Designing a minibinder against a Chloroflexota Rieske domain protein

A loop tryptophan, set between a valine and a pair of prolines, is the landmark of this site on a Rieske domain-containing protein from a Chloroflexota bacterium. Nearby lie a short strand region and a loop bearing a phenylalanine and a histidine.

Target sequence: MATRVAGRESAWDDRWPATFDQSLDWASGDFVEVAAVEDVEDGTLRAIEVDGQSLVLGNVDGKLYAVSGLCSHLGSKLALGSLHGPTLTCFAHLWTYDIRTGEPVWPPMARVAPGYRLRSHPVRIEGGKIWVSRRPGRRGLN

Starting binder, a 74-residue helical design: PSFQDIVDASKESPDAAYELASSLDEAEIRKMVEEEAAKFPGFPESRSPEMIEIQVETVQEFIRMYEALLAAAQ

Co-folded model of the target and the binder:
């Protein structure tokens, strides 16, 4: 599927539509192979590192998501927490996120403060391997 | 109720999360966080008695903070 480059060429806002040019999202220099698909089972978390960035990879019903690997509260490793559906819970203070977007879900005060959203990095599957972008996606685009 | 029940309520509104959490006494909160911690992968320290106490305190702090916000909004 083709993805338009985010920017001034399109009448779209900064979010990408559901249909877009995959070749524009897939620049070989932007993605790093991090694991084989079979190594990240449904409902599991995996700590990964991309260009020195700590990320956590999660499998939600066969779809893979990557977000900041350190909790936005006090920096605990999110891979040590739990994943229930799309809900990622930190083990330390139980701060909880939607892994698909990085948005805080609990406590509610985390949702109103702008600095607590986790960065979300695009994920691609190619040739049975998981590839993760070196750069976070735009807000609402993953 | 489970910790996931609190999280699901939070998705609907802060008031819903508060109503459910504040209905629990300390023993019920402890049982709830112990059950959630049992889901954490692989590191005994993430489920230690000390970590459980921190998790209980976090839920109680949410309750107290929300009550303070409600009082300030009067």
């Amino acid at each position: 599927m083709a993805t338009r480059v985010a920017g001034r060429e399109s009448a779209w806002d900064d979010r990408w539509p559901a249909t877009f040019d995959q070749s524009l999202d897939w620049a070989s220099g932007d993605f790093v192979e991090v694991a084989a698909v079979e190594d990240v089972e449904d409902g599991t978390l995996r700590a990964i590192e991309v260009d020195g960035q700590s990320l956590v990879l999660g499998n939600v019903d066969g779809k893979l998501y990557a977000v900041s690997g350190l909790c936005s509260h006090l920096g605990s490793k999110l891979a040590l927490g739990s994943l229930h559906g799309p809900t990622l819970t930190c083990f330390a203070h139980l701060w909880t996120y939607d892994i698909r977007t990085g948005e805080p879900v609990w406590p509610p005060m985390a949702r109103v403060a702008p600095g607590y959203r986790l960065r979300s990095h695009p994920v691609r599957i190619e040739g049975g391997k998981i590839w993760v972008s070196r750069r976070p996606g735009r807000r609402g685009l993953n | 109720p489970s910790f996931q029940d609190i999280v699901d309520a939070s998705k609907e509104s802060p008031d819903a999360a508060y109503e459910l959490a504040s209905s629990l006494d300390e023993a019920e909160i402890r049982k709830m966080v112990e059950e959630e911690a049992a889901k954490f992968p692989g590191f005994p320290e993430s489920r230690s008695p000390e970590m459980i106490e921190i998790q209980v305190e976090t839920v109680q702090e949410f309750i107290r903070m929300y009550e303070a916000l409600l009082a300030a909004a009067q």

All structures and binding changes here are computed, reflecting how a model rates each variant's interface, and none is measured. Each variant is compared with the parent, the best design so far. Edits are always in the binder, and residues numbered above 74 are always the target's.

The first variant combines Q4H and G42A, and predicted affinity increases. In helix 1, His4 lies against the target's His84 and Thr87 just as the glutamine did, while position 42, in a loop, makes no lasting contact either way. Its neighbours Phe40 and Phe43 gain contacts with Cys90 and Phe91 respectively, so alanine may steady the loop, though neither edit is tested alone. This variant becomes the parent.

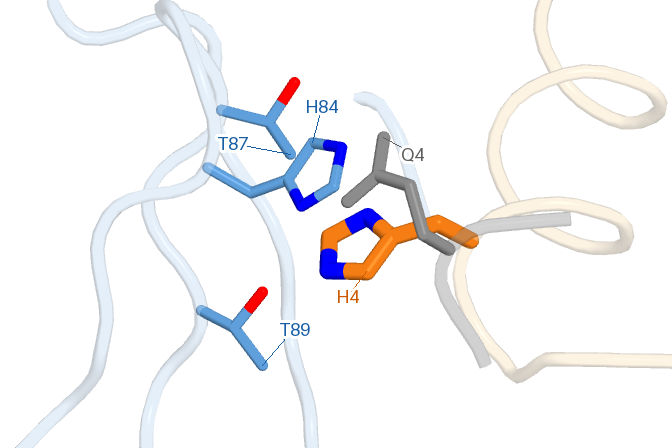
Q4H beside the target's His84, Thr87 and Thr89, with the old side chain gray, the new one orange and target residues blue. Throughout, dashed lines are the polar contacts of just the one model drawn; only those that persist from model to model count as bonds in the text.

With K11H and F40T, predicted affinity decreases sharply. The binder's Phe40 spreads across Gly81, Ser82, Thr89, Cys90, Phe91 and Leu94, and threonine keeps only Gly81. His11 also gives up the lysine's contact with Val105 and merely grazes Arg111. Both edits shrink the interface, and the parent stays.

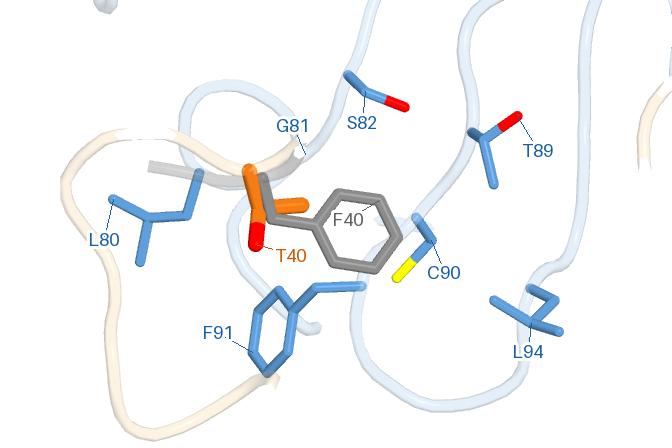
F40T with the target's Gly81, Ser82, Phe91 and Leu94.

P41F and F43L bring a large decrease in predicted affinity. In the parent, both loop residues rest on the target's Leu80, and Phe43 also meets Phe91. The model cannot place the variant reliably, so its contacts are unknown. Losing the proline's rigidity may disturb the loop.

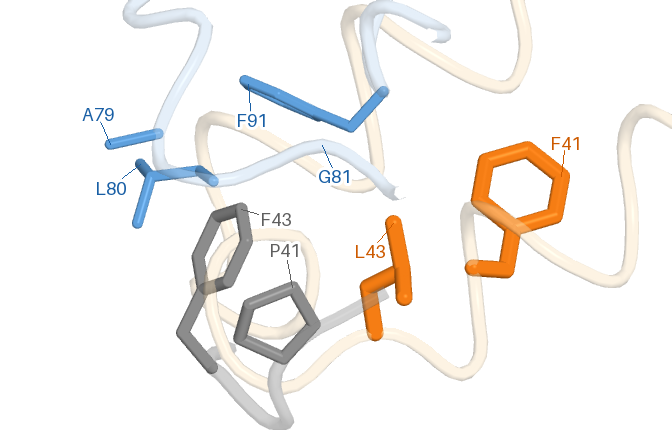
P41F and F43L laid onto the parent's pose, near the target's Leu80 and Phe91.

Pairing T58N with F62I in helix 4 decreases predicted affinity greatly. The parent's Thr58 touches His93, and Phe62 covers the nonpolar patch of Trp106, Pro108 and Met109. No trustworthy arrangement emerges for the variant, leaving it unclear which edit is responsible.

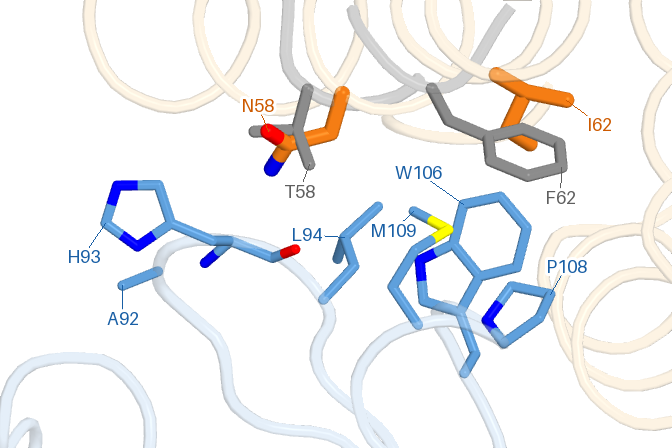
T58N and F62I laid onto the parent's pose, near the target's His93, Trp106, Pro108 and Met109.

For P14E with V59I, predicted affinity decreases steeply. Glu14, in helix 2, still meets Pro108, but brings a charge to a nonpolar contact. Ile59 brushes Trp106 where valine brushed Leu94. Elsewhere the binder loses contacts with Leu80, His93 and Leu94, suggesting a poorer overall fit.

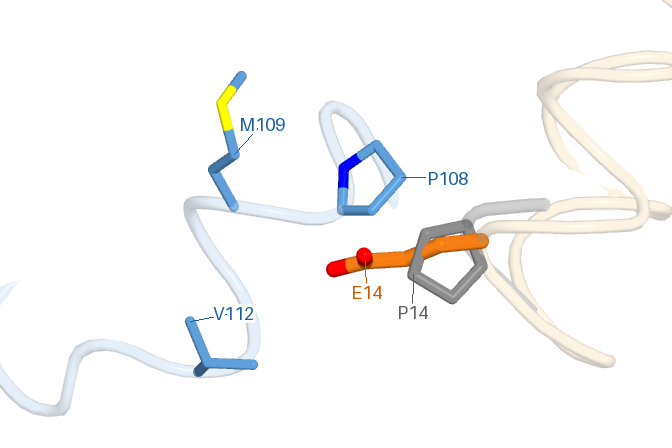
P14E beside the target's Pro108, Met109 and Val112.

The variant with L24I and T58D shows a large decrease in predicted affinity. Loop position 24 has no steady contact with either side chain. Asp58 only skims His93 and Trp95, whereas threonine sat against His93, and contacts with Thr87 and Pro108 disappear. A carboxylate may be costly to bury here.

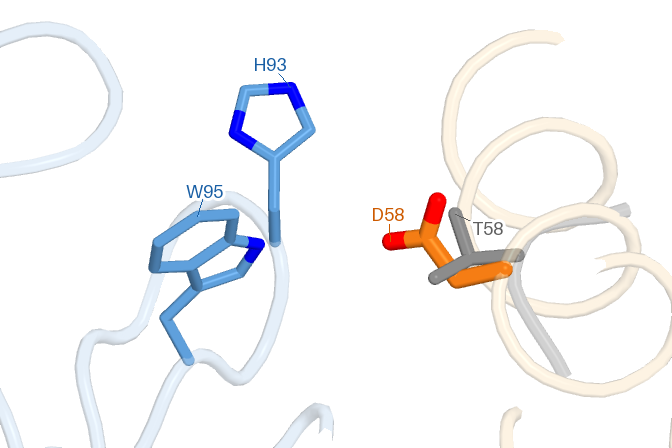
T58D near the target's His93 and Trp95, with the parent laid onto the variant's pose.

When F40L joins F62M, predicted affinity decreases markedly. Leu40 keeps Gly81, Ser82 and Phe91 but no longer reaches Thr89, Cys90 or Leu94. Met62 holds Trp106 and trades Pro108 and Met109 for Pro107. Both replacements are hydrophobic, so hydrophobicity alone appears insufficient for at least one of these positions.

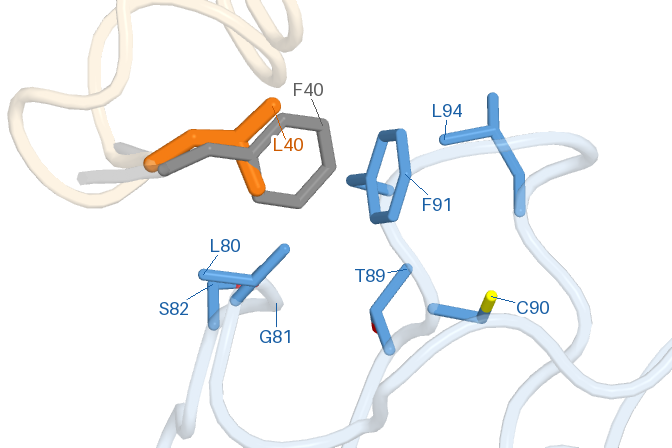
F40L with the target's Gly81, Ser82, Thr89, Cys90, Phe91 and Leu94.

V7L and K39N together decrease predicted affinity by a wide margin. Leu7, in helix 1, adds Thr96 and Trp106 to the valine's contact with Val105, while position 39 in helix 3 stays at the fringe near Ser82. The contacts do not explain the loss.

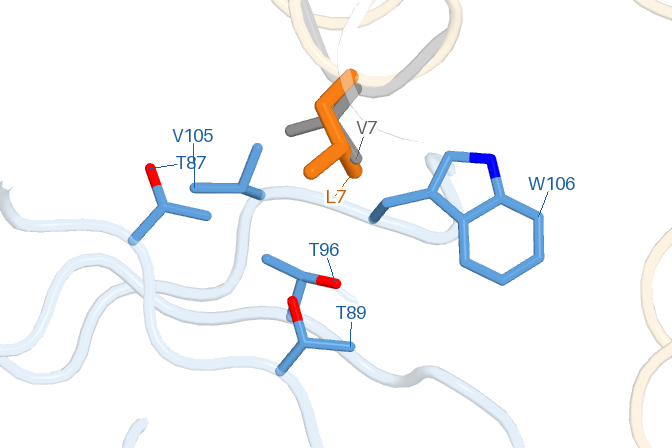
V7L beside the target's Thr96, Val105 and Trp106.

Under A17I and M65A, predicted affinity decreases heavily. Ile17 presses against Trp106, which alanine only grazed, and Ala65 loses the methionine's contact with Met109. The binder shifts, and Pro14 leaves Pro108. Added bulk in helix 2, lost support from helix 4, or both could be the cause.

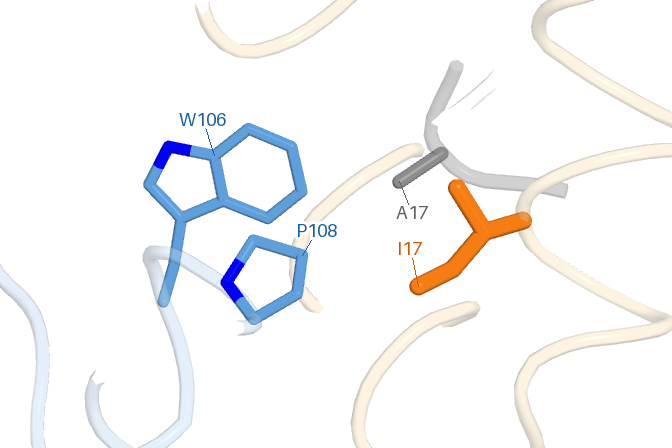
A17I beside the target's Trp106 and Pro108.

F40Y with F62M produces a large decrease in predicted affinity. Tyr40 gains a hydrogen bond to Ser82 but, like leucine, misses Thr89, Cys90 and Leu94. Met62 again lets go of Pro108 and Met109. Because F62M is present in both variants, neither reveals the cost of the position 40 edit alone.

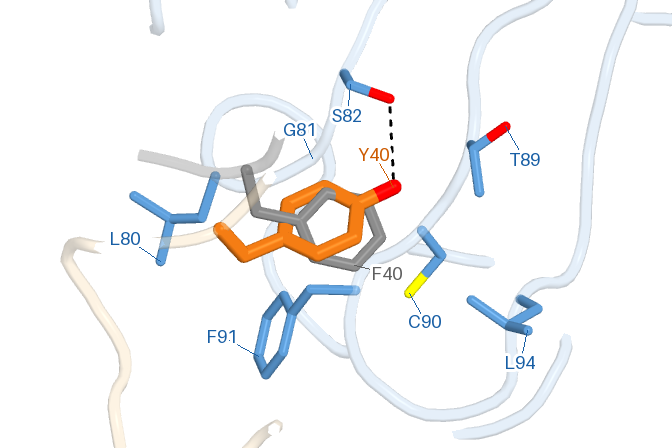
F40Y with the target's Gly81, Ser82, Phe91 and Leu94.

Next come S10A and K11N, and predicted affinity decreases strongly. The parent's Ser10 hydrogen-bonds to the backbone of Val105 and to Arg111. Alanine has no hydroxyl and makes only faint contacts. Asn11 still touches Val105, so the lost hydrogen bonds are the likelier explanation.

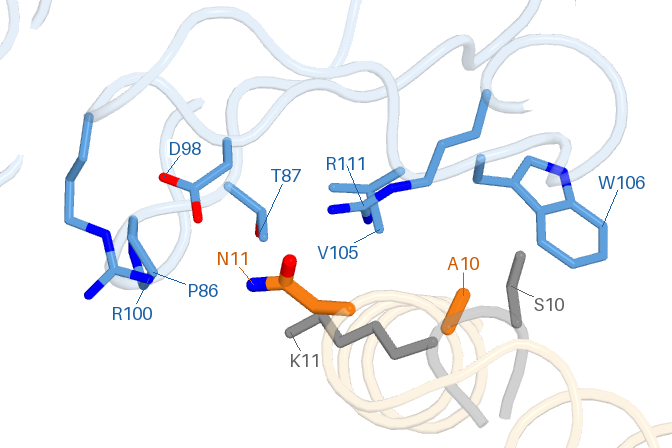
S10A and K11N near the target's Val105, Trp106 and Arg111.

Predicted affinity decreases sharply with K11Y and T58K. These replace the residues that meet Val105 and His93, and the variant's placement is too uncertain to read. A long, charged lysine may fit poorly beside His93, but the tyrosine could also contribute.

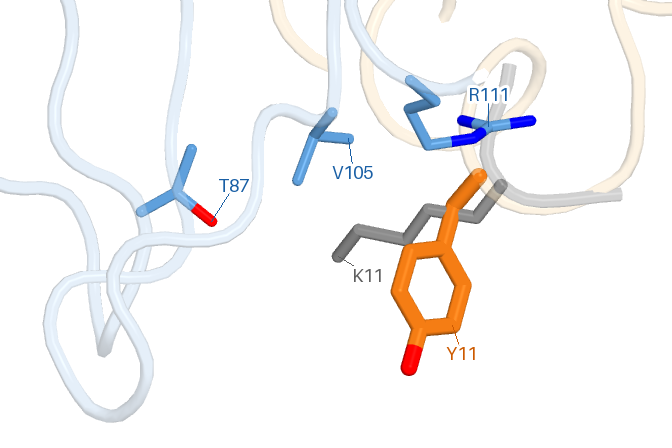
K11Y laid onto the parent's pose, near the target's Thr87, Val105 and Arg111.

With F40N and M65F, predicted affinity decreases, though less severely than in the other position 40 variants. Asn40 exchanges the ring's broad footprint for a hydrogen bond to the Leu80 backbone, and Phe65 maintains the contact with Met109. Either might soften the loss of the ring.

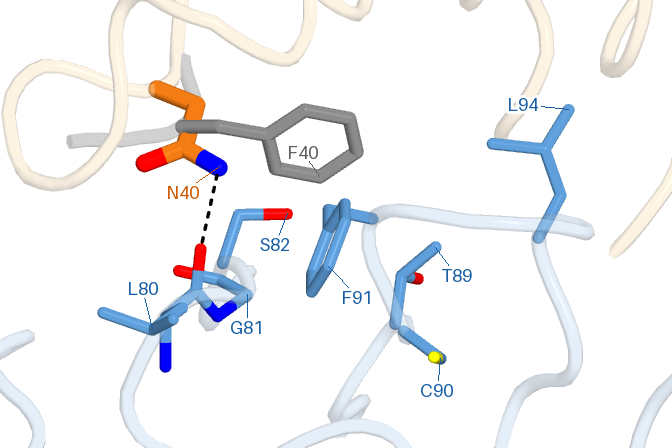
F40N with the target's Leu80, Gly81, Ser82 and Phe91.

H4Q plus E34K causes a large decrease in predicted affinity. The binder shifts, and Gln4 loses His84 and Thr87, although glutamine touched both in the starting design. Position 34 in helix 3 makes no steady contact, so its charge reversal could act only indirectly. The result does not establish that histidine is required.

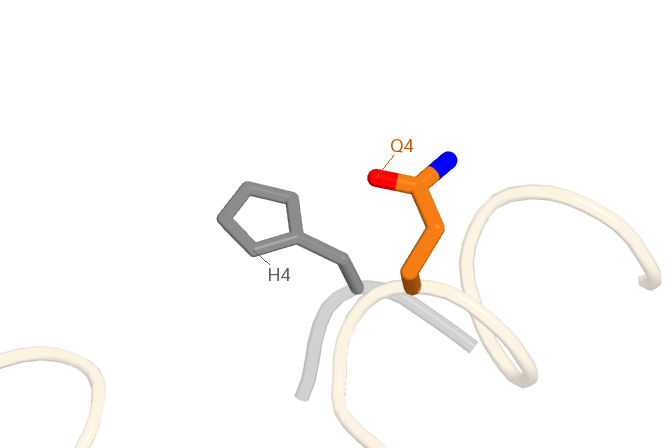
H4Q, with the parent laid onto the variant's pose and no target residue close enough to draw.

For F43H and T58S, predicted affinity increases. His43 keeps Leu80 but releases Phe91, while the binder's Glu45 now meets both and Ser46 returns to Phe91. Ser58 preserves the His93 contact with a smaller side chain. The loop may settle more favorably, though the credit cannot be divided. This variant is the new parent.

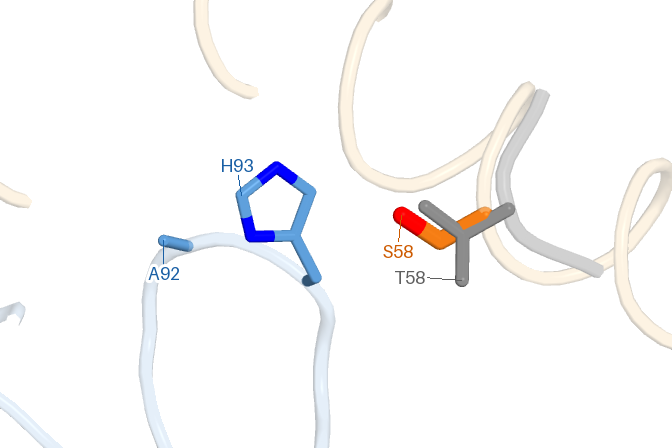
T58S beside the target's Ala92 and His93.

I6P with M51L decreases predicted affinity drastically. In the parent, Ile6 leans on Trp106, and Met51 in helix 4 lies against Phe91 and Ala92. The model finds no dependable placement for the variant. Proline tends to break helices and may distort helix 1, but leucine is not ruled out as a cause.

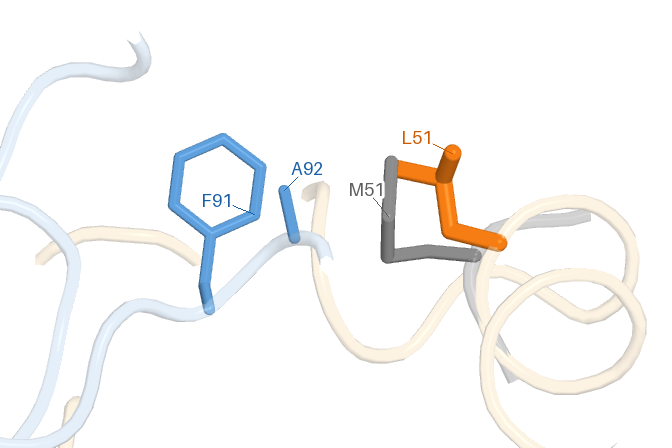
M51L laid onto the parent's pose, near the target's Phe91 and Ala92.

K11R and F62A leave predicted affinity about unchanged. Arg11 keeps Val105 and adds a hydrogen bond to Thr87 and a salt bridge with Asp98, although it approaches the like-charged Arg100. Ala62 retains only Trp106. Gains and losses may cancel, and Phe62 is evidently dispensable in this combination. The parent stays.

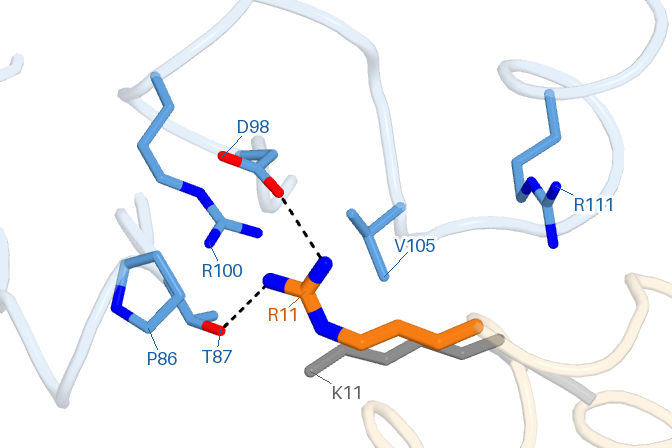
K11R among the target's Thr87, Asp98, Arg100 and Val105.

With K11R and E36N, predicted affinity holds roughly level. Arg11 makes the same contacts as in the previous variant, while Asn36 in helix 3 loses the glutamate's hydrogen bond to Ser82 and just brushes Leu94. The arginine may again be offsetting a loss, or both edits may be neutral. Neither is carried forward.

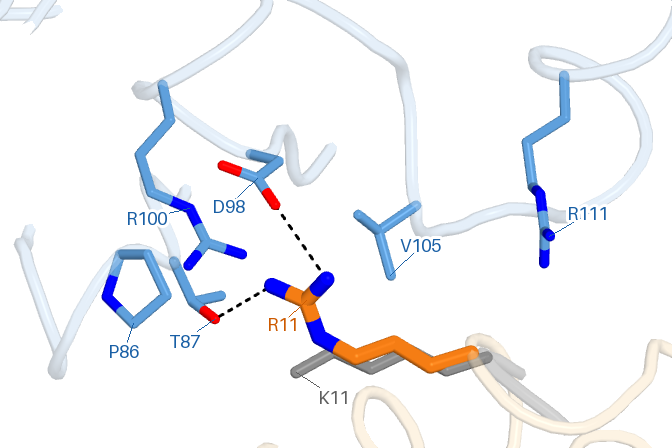
K11R near the target's Thr87, Asp98, Arg100 and Val105.

The best design overall carries Q4H, G42A, F43H and T58S. Its predicted affinity is higher than that of the starting binder, and its interface is modelled with confidence.

Final sequence: PSFHDIVDASKESPDAAYELASSLDEAEIRKMVEEEAAKFPAHPESRSPEMIEIQVESVQEFIRMYEALLAAAQ

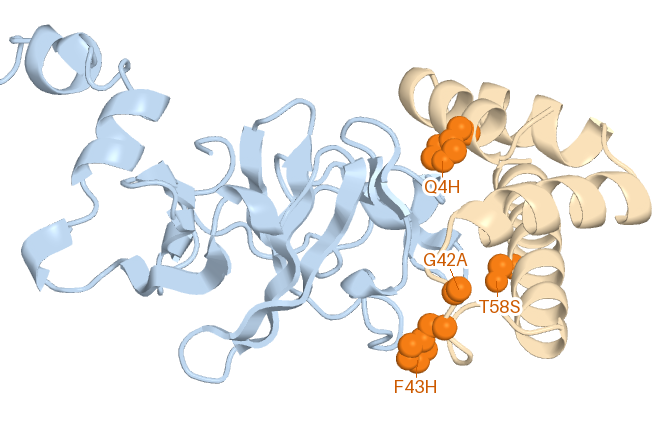
The final complex, with the target pale blue, the binder pale orange and side chains that differ from the start as orange spheres.

The predictions favor a binder that covers both the Trp106 patch and the surface around Phe91. At the first, nonpolar Phe3, Ile6 and Phe62 surround Trp106, Val7 meets Val105, Pro14 meets Pro108 and Met65 meets Met109. Ser10 supplies a small hydrogen-bonding side chain for the Val105 backbone and Arg111. Position 11 accepts lysine or arginine, and His4 lies against His84 and Thr87.

At the second, the predictions favor phenylalanine at 40, spanning Gly81 to Leu94, with Pro41 and His43 against Leu80. Met51 rests on Phe91, Gln55 hydrogen-bonds to its backbone, and a small hydroxyl-bearing residue at 58 suits His93. Since every variant pairs two edits, the cautions are provisional: avoid replacing Phe40, removing the Ser10 hydroxyl, putting a charged or larger residue at 58, or placing proline within helix 1. Extra bulk at 7 or 17 adds local contacts but comes with lower predicted affinity in the variants tried.